The target is a thioesterase domain-containing protein from Polyporales, with this sequence: MYLVHHRGTQGPESPDPPADETELLSPAEEERAKLSELGFDPESFWEQQVVWGDHDSFQHVNNVRYVRFFESGRFHWMQALGRELGGPKRAEQLIHGEGVSLILKSLSIDYKAPVTFPDTLLVAHKPHPGSNNGQGKTSFFVAGAIWSYAQRRIVTESDSVLVWYDYDKLTKCDPGEAAKAALRRRMNLRGVPEAIGS

Our starting design is a helical minibinder of 81 residues: SEKARLLRELIAQMRRATAELKGGGSIAEAERTKAEAKARAMRNLDMELEEPLSPEEHELLDEFREEYGRLREEIARAKAQ

Computed backbone of the complex, before any changes:
């Protein structure tokens, strides 16, 4: 244990050891810890500012805006997946619909608590196998969650179906073993401590 | 049906472009024909989700994909020369 000792802190315990700042979790770190514990992919974490213009005439964020919030996080996550599969070029292909890429087949959203300005949201995604093995050979399920910093909780959840599509052949496709292995790894993430390594 | 008519038209257009390119035609024109066929198919058919199609429309869609692939390959071959 470093910090704590080589130096003359061997007398009485010092009361201000945030020399190890990793012991002080901020509200931003709370959300990441909770979402990671639930298996959400840390590489999917997308911060989304809520602006006043996101409201509708019911004085809350318009339900249509949540589709955009999940979309932004999904493309952020797809860039991470693409980097794993073939580096920056593959990441660009995935988000531009080039070669073997992904399309959104369906999206359902469960609105658990309304969001209002001002707020910051953390959008997160994780692939999952679905119930009763409903996953097809060319498709997979993705769960989404939105954490509200102002409310300190998950306020919105989603589930979606993504389909592997070959934009050169113009048909659904099997993405190959590398892609399937990458998805399986991301389905089995454990909670990840903040990047502190204990 | 209108979808079958569209697919036959696009297939014919791509076949002509492939033949013209094999005969020394313009790569740029072949690219334009390929891009236009893709755009028209995507706009007028659900190429990505394959909404319900008749058996004839499915057969024509498979033929469209084959011709699209052939034109794509011929363009690549022409560029390599």
């Amino acid at each position: 244990m470093y910090l704590v000792h080589h130096r003359g802190t061997q007398g009485p315990e010092s009361p201000d050891p945030p020399a190890d700042e990793t012991e002080l979790l901020s509200p931003a770190e709370e959300e990441r810890a909770k979402l990671s514990e639930l298996g959400f992919d840390p590489e999917s974490f997308w911060e989304q500012q809520v602006v006043w213009g996101d409201h509708d005439s019911f004085q809350h964020v318009n339900n249509v805006r949540y589709v955009r919030f999940f979309e932004s996080g999904r493309f952020h996550w797809m860039q991470a997946l693409g980097r794993e599969l073939g580096g920056p070029k593959r990441a660009e292909q995935l988000i531009h619909g080039e070669g073997v890429s992904l399309i959104l087949k369906s999206l359902s959203i469960d609105y658990k608590a309304p969001v209002t300005f001002p707020d910051t949201l953390l959008v997160a995604h994780k692939p999952h196998p679905g119930s009763n093995n409903g996953q097809g050979k060319t498709s997979f399920f993705v769960a989404g969650a939105i954490w509200s910093y102002a409310q300190r909780r998950i306020v919105t959840e989603s589930d979606s179906v993504l389909v592997w599509y070959d934009y050169d052949k113009l048909t659904k496709c099997d993405p190959g073993e590398a892609a399937k292995a990458a998805l399986r790894r991301r389905m089995n993430l454990r909670g990840v401590p903040e990047a502190i390594g204990s | 049906s209108e979808k079958a008519r569209l697919l036959r038209e696009l297939i014919a257009q791509m076949r002509r472009a492939t033949a013209e390119l094999k005969g020394g035609g313009s790569i740029a024109e072949a690219e334009r024909t390929k891009a236009e066929a893709k755009a028209r198919a995507m706009r007028n058919l659900d190429m990505e989700l394959e909404e319900p199609l008749s058996p004839e429309e499915h057969e024509l869609l498979d033929e469209f994909r084959e011709e699209y692939g052939r034109l794509r390959e011929e363009i690549a071959r022409a560029k390599a020369q």

The site on the target combines strand residues I103, L104, K105, V163, Y165, L170, T171 and K172 with loop residues G97, Y167, D168 and K169. Every residue I mention with a number above 81 is the target's, and the rest are the binder's. Nothing here is measured at the bench: structures and effects on binding are all computed.

At the start, binder residues K38, M47, F64 and Y68 gather around target L170. M42 and E48 meet the target's tyrosines, L49 rests against K105, R65 hydrogen-bonds to the L170 backbone, and R72 touches D168. Each candidate is made from the best design so far, which we call the baseline, and is compared with it.

We begin with F64Q, which ranks worse. In the baseline, this phenylalanine on helix 4 lies against target L170. Glutamine offers a polar amide in place of the ring, probably a poorer partner for leucine, although the candidate cannot be placed reliably enough to check. We keep F64.

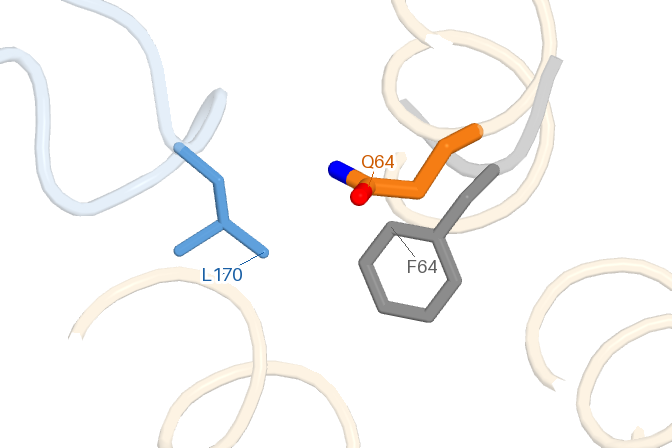
F64Q beside target L170, with the old side chain in gray, the new one in orange and the target in blue. Dashes in these pictures mark polar contacts in a single prediction; the discussion ignores those that don't recur across predictions.

Next is E48W, which is predicted to boost binding. The glutamate on helix 3 touches target I103 and Y165 and hydrogen-bonds to Y167. Tryptophan keeps only the Y165 contact, but binder L49 now reaches V163, and E51 forms a salt bridge with K105. The benefit may therefore come from how the neighbors settle. This candidate becomes the baseline.

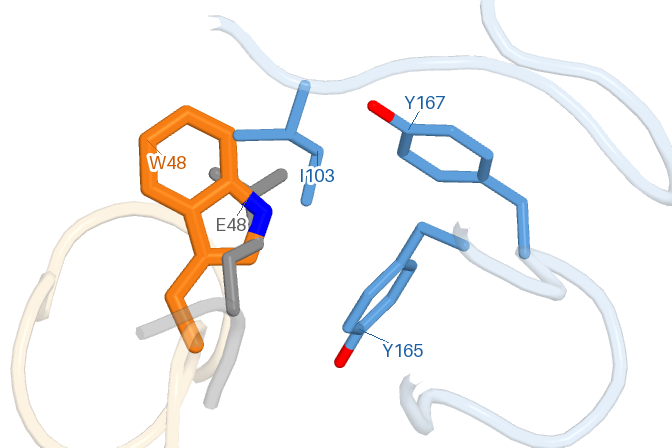
E48W with target I103, Y165 and Y167.

With K38H+R72Q, the modelled interaction gets weaker. Histidine retains the lysine's contact with L170, touches Y167 and hydrogen-bonds to Y165. Glutamine stays against D168 but loses the arginine's hydrogen bond to its backbone. The pose also shifts, separating M42 from Y167, L49 from V163 and E51 from K105, while M47 meets L170. The losses seem to outweigh the gains, and neither substitution is kept.

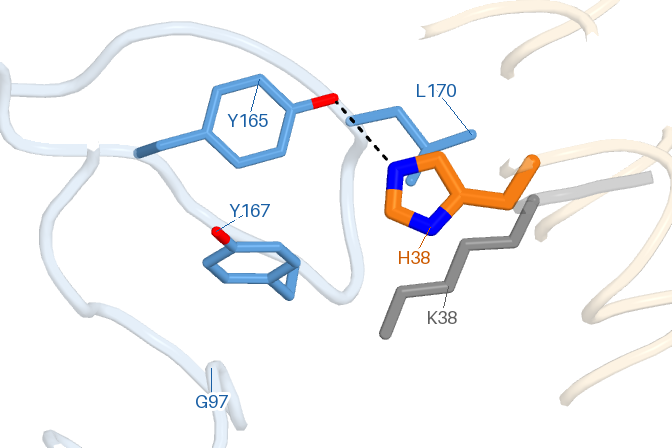
K38H among target G97, Y165, Y167 and L170.

K34R ranks far worse. This lysine on helix 2 has no stable contact with the target, and arginine preserves its charge, yet the candidate has no dependable pose. The contacts do not explain this result, and K34 stays.

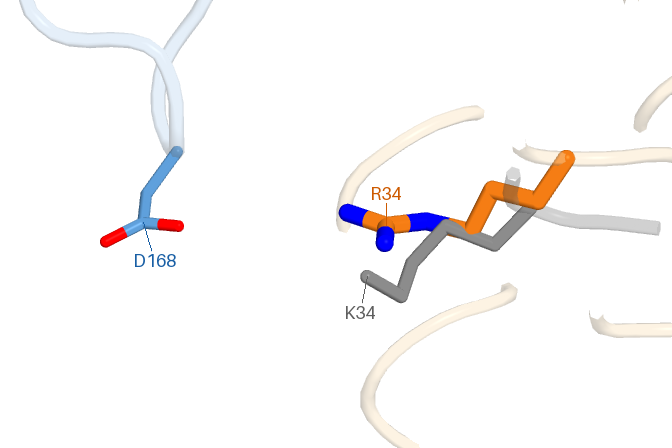
K34R shown with target D168.

The pair L49Y+Y68K is computed to be strongly unfavorable. In the baseline, L49 fits against target K105 and V163, and Y68 against L170. Tyrosine may be too bulky for the first spot, while lysine puts a charge where a ring covered a hydrophobic side chain. With no trustworthy structure and two substitutions at once, we cannot divide the blame.

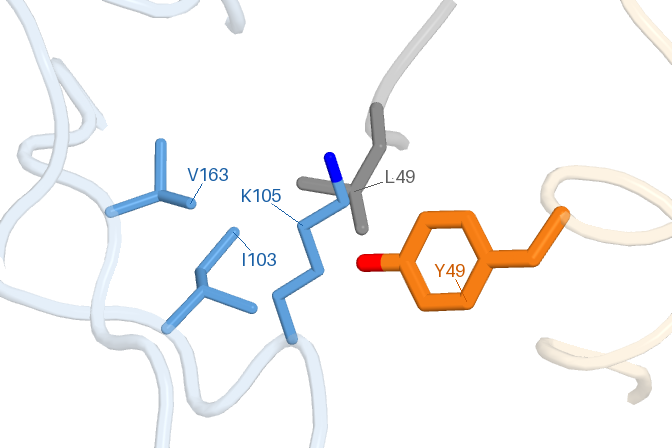
L49Y laid onto the baseline's pose, near target I103, K105 and V163.

For W48M+Y68E, predicted binding diminishes sharply, and no clear arrangement emerges. The candidate gives up the rings that lie against target Y165 and L170. As in the previous candidate, Y68 becomes charged, which suggests that it resists such a change, though neither candidate tests it alone. The baseline stands.

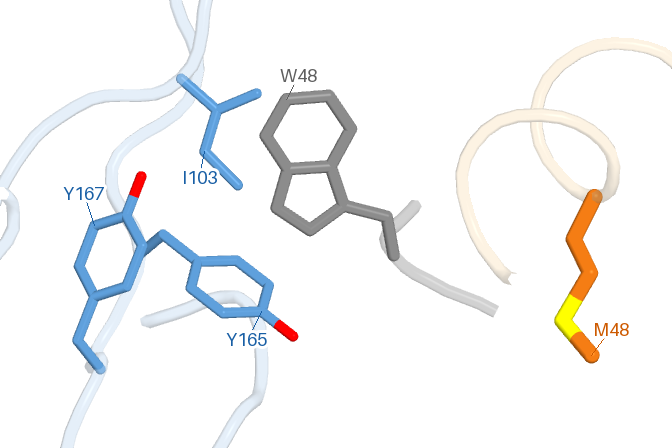
W48M overlaid on the baseline's pose, with target I103, Y165 and Y167.

Moving to the binder loop after helix 3, E50Q+E51M ranks much worse. E50 only grazes target T171 and K172, whereas E51 supplies the salt bridge to K105. The new pose is uncertain, but removing two negative charges near target lysines plausibly costs electrostatic attraction. Both glutamates remain.

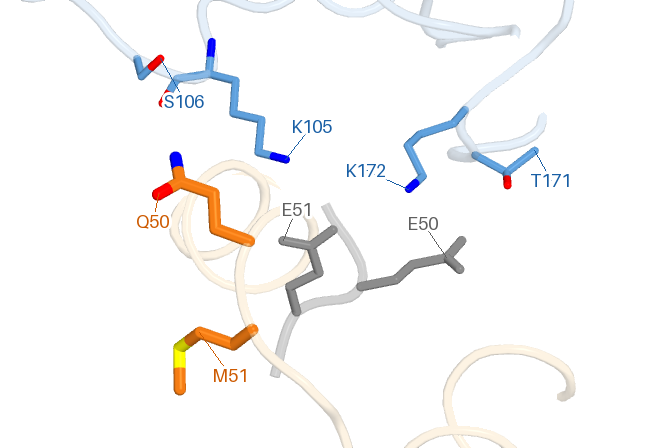
E50Q+E51M laid onto the baseline's pose, with target K105, S106, T171 and K172.

E51L+R65D makes the modelled interaction far weaker and leaves the binder's placement unresolved. Leucine cannot form the salt bridge to K105. On helix 4, R65 hydrogen-bonds to the L170 backbone and to T171, and aspartate is shorter, oppositely charged and unable to donate such bonds. Either loss could matter, and the pair is dropped.

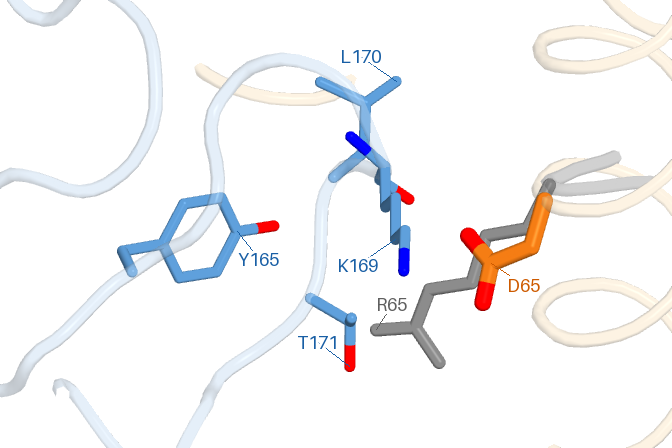
R65D superimposed on the baseline's pose, with target Y165, K169, L170 and T171.

Now take M42R+W48R, which ranks far below the baseline. M42 lies against target Y167, and W48 against Y165. Arginine can stack on aromatic rings, but this candidate finds no convincing pose. Perhaps two extra positive charges are hard to accommodate at a site that already carries several lysines.

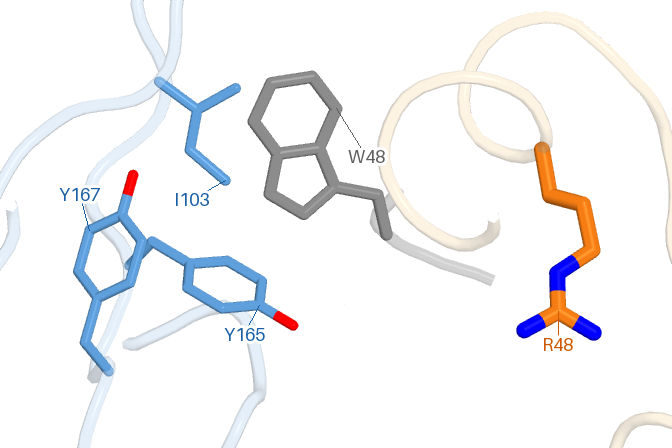
W48R placed on the baseline's pose, beside target I103, Y165 and Y167.

K38F, on its own, is computed to be highly unfavorable. The lysine on helix 2 touches target L170, so a hydrophobic replacement might seem natural, yet the resulting complex is poorly defined. A rigid ring may not fit where a slender, flexible chain does, or the charge may matter. We retain K38.

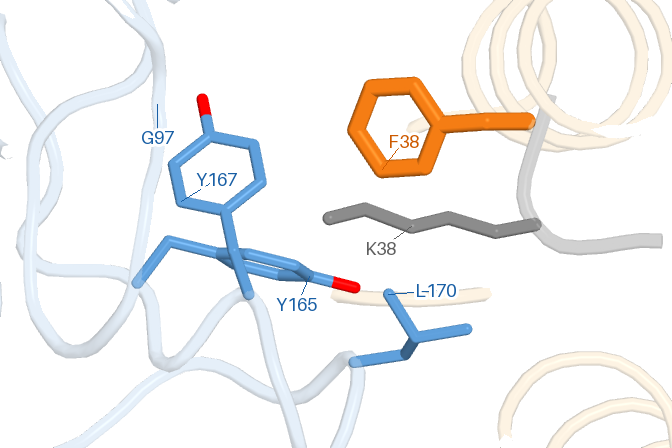
K38F with target G97, Y165, Y167 and L170.

R65K+Y68F is predicted to diminish binding greatly. Lysine keeps the charge but lacks the guanidinium group available to R65 for bonding with L170 and T171. Phenylalanine keeps the ring that meets L170 but lacks the hydroxyl. No reliable pose tells us which matters, but even conservative substitutions can be costly together.

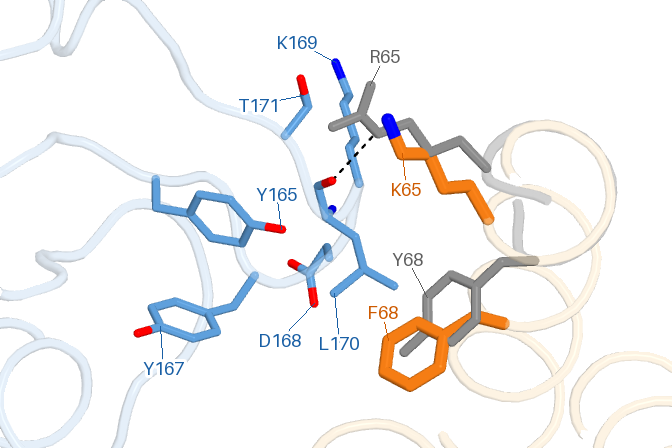
R65K+Y68F facing target Y165 and the stretch from Y167 to T171.

W48L ranks about the same as the baseline. Leucine rests on target Y165 as tryptophan does, while L49 gains contact with Y165 and M42 loses Y167. Position 48 apparently does not need a large aromatic ring. The baseline still carries only E48W.

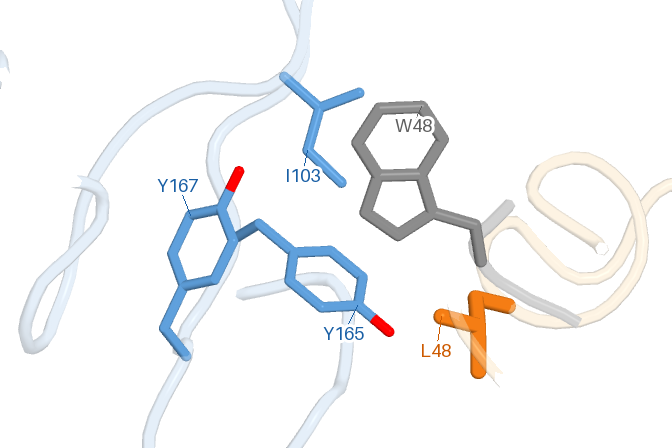
W48L next to target I103, Y165 and Y167.

With N44R+W48M, the modelled interaction gets stronger. Loop position 44 has no lasting target contact before or after. At 48, the tryptophan's packing gives way to a hydrogen bond from the methionine's backbone to Y165. L49 again gains Y165, and M42 loses Y167. A flexible side chain may let the backbone approach more closely, but we cannot separate that from an indirect effect of R44. Since M48 is tolerated here, Y68E looks the likelier problem in the earlier pair. Both substitutions enter the baseline.

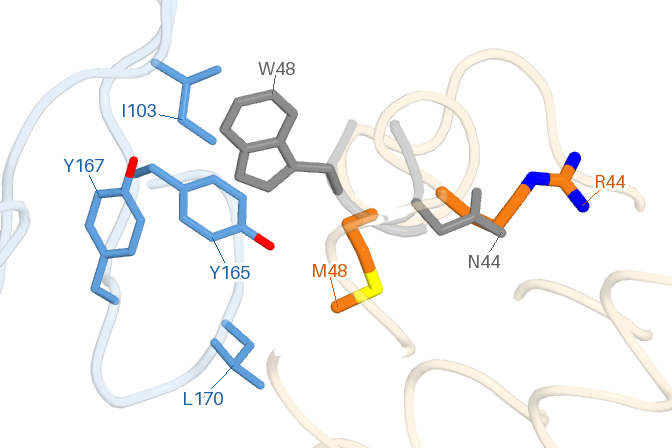
N44R+W48M with target I103, Y165, Y167 and L170.

G23A+L45Q leaves predicted binding essentially unchanged. Position 23, on helix 1, makes no regular contact as either residue. On helix 3, glutamine preserves the leucine's contact with target I103 and adds a hydrogen bond to the L104 backbone. An added bond evidently does not guarantee a better rank, and neither substitution is adopted from this candidate.

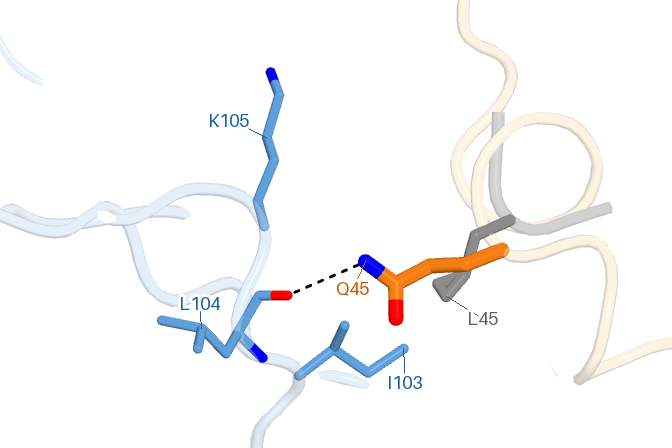
L45Q alongside target I103, L104 and K105.

L49Y+E50N ranks far worse, with no credible placement on the target. By now L49 nestles among K105, V163, Y165 and K172, and its backbone hydrogen-bonds to K172, while E50 merely brushes the surface. Both candidates containing L49Y fare badly, which points toward crowding by the tyrosine, though each carries a second substitution.

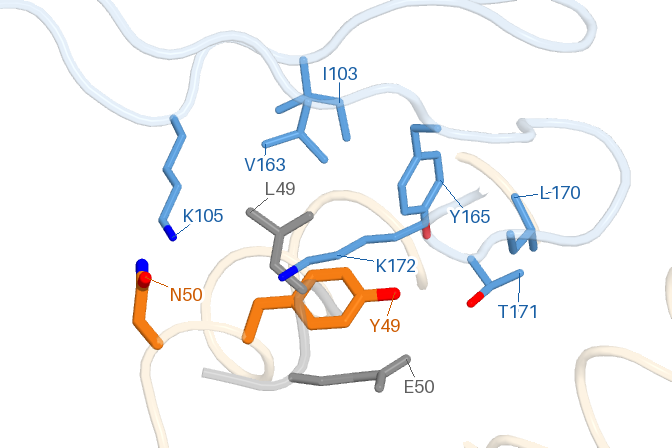
L49Y+E50N amid target residues including K105, V163, Y165, T171 and K172.

R65S alone is computed to be very unfavorable. Serine still touches T171, and it contacts K169 and bonds to its backbone, but the arginine's hydrogen bonds to L170 and T171 disappear. Y68 picks up D168 and K169, while M48 loses its bond to Y165 and E51 its salt bridge to K105. R65 thus appears to help position distant parts of the interface, and it stays.

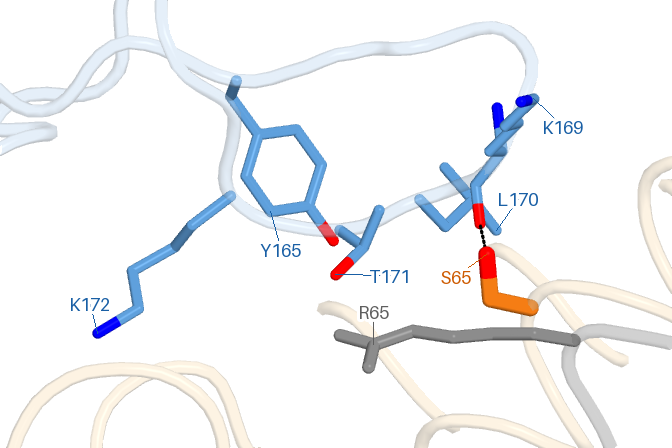
R65S with target Y165, K169, L170, T171 and K172.

L45Q+P52N ranks better. Glutamine again keeps the contact with target I103 and adds a hydrogen bond to the L104 backbone, which a leucine side chain cannot make. Position 52 has no persistent contact either way, and neighboring E51 loses its packing against K105 while keeping the salt bridge. Replacing proline may relax the loop so that the new bond pays off, or G23A may have masked a benefit earlier. Neither substitution is tested alone, and both are carried forward.

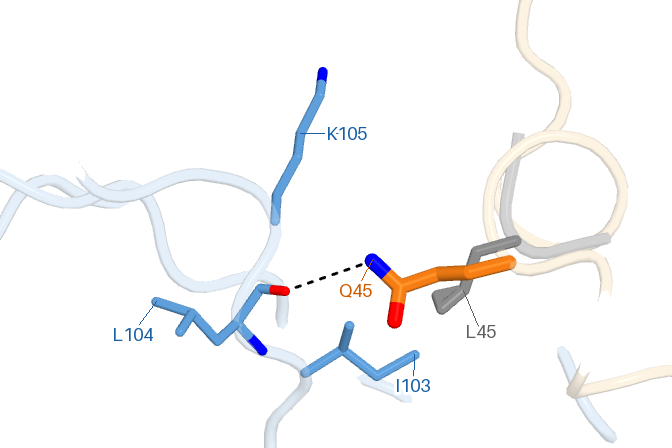
L45Q against target I103, L104 and K105.

The best design overall is therefore N44R+L45Q+E48M+P52N relative to the start. It ranks far better than the starting design, and its interface is predicted with confidence. Here is its sequence: SEKARLLRELIAQMRRATAELKGGGSIAEAERTKAEAKARAMRRQDMMLEENLSPEEHELLDEFREEYGRLREEIARAKAQ

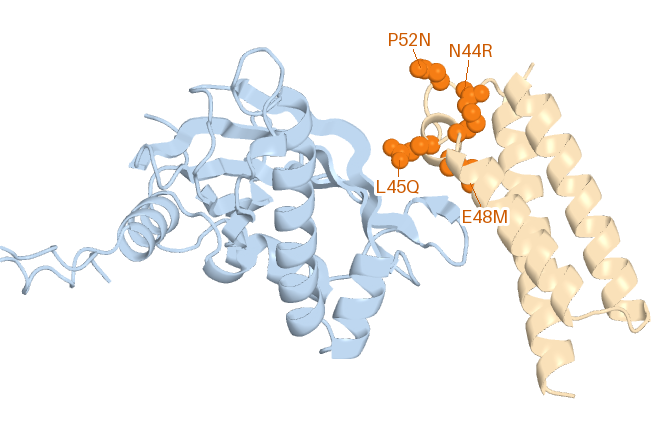
The whole final complex, with the target in pale blue, the binder in pale orange and the side chains that differ from the start as orange spheres.

So what does this target want from a binder? The predictions favor surrounding target L170 with the aromatic rings of F64 and Y68 and the flexible chain of K38. Beside them, they favor arginine at 65, bonding to the L170 backbone and T171, and the final design also has R72 in a salt bridge with D168.

Along the target's strands, they favor leucine at 49 to fit among I103, K105, V163, Y165 and K172, and a negative charge at 51 to pair with K105. Target Y165 is met by the side chain of M42 and the backbone of M48, a position that also accepts tryptophan or leucine. Glutamine at 45 reaches the L104 backbone, though its predicted benefit appears only together with N52, just as that of M48 appears only with R44.

The predictions argue against serine at 65, glutamine at 64, phenylalanine at 38 and, for reasons unclear, arginine at 34. More tentatively, because the evidence comes from pairs, they discourage a bulky ring at 49, a charge at 68, arginines at both 42 and 48, and stripping the negative charge from the loop that faces K105.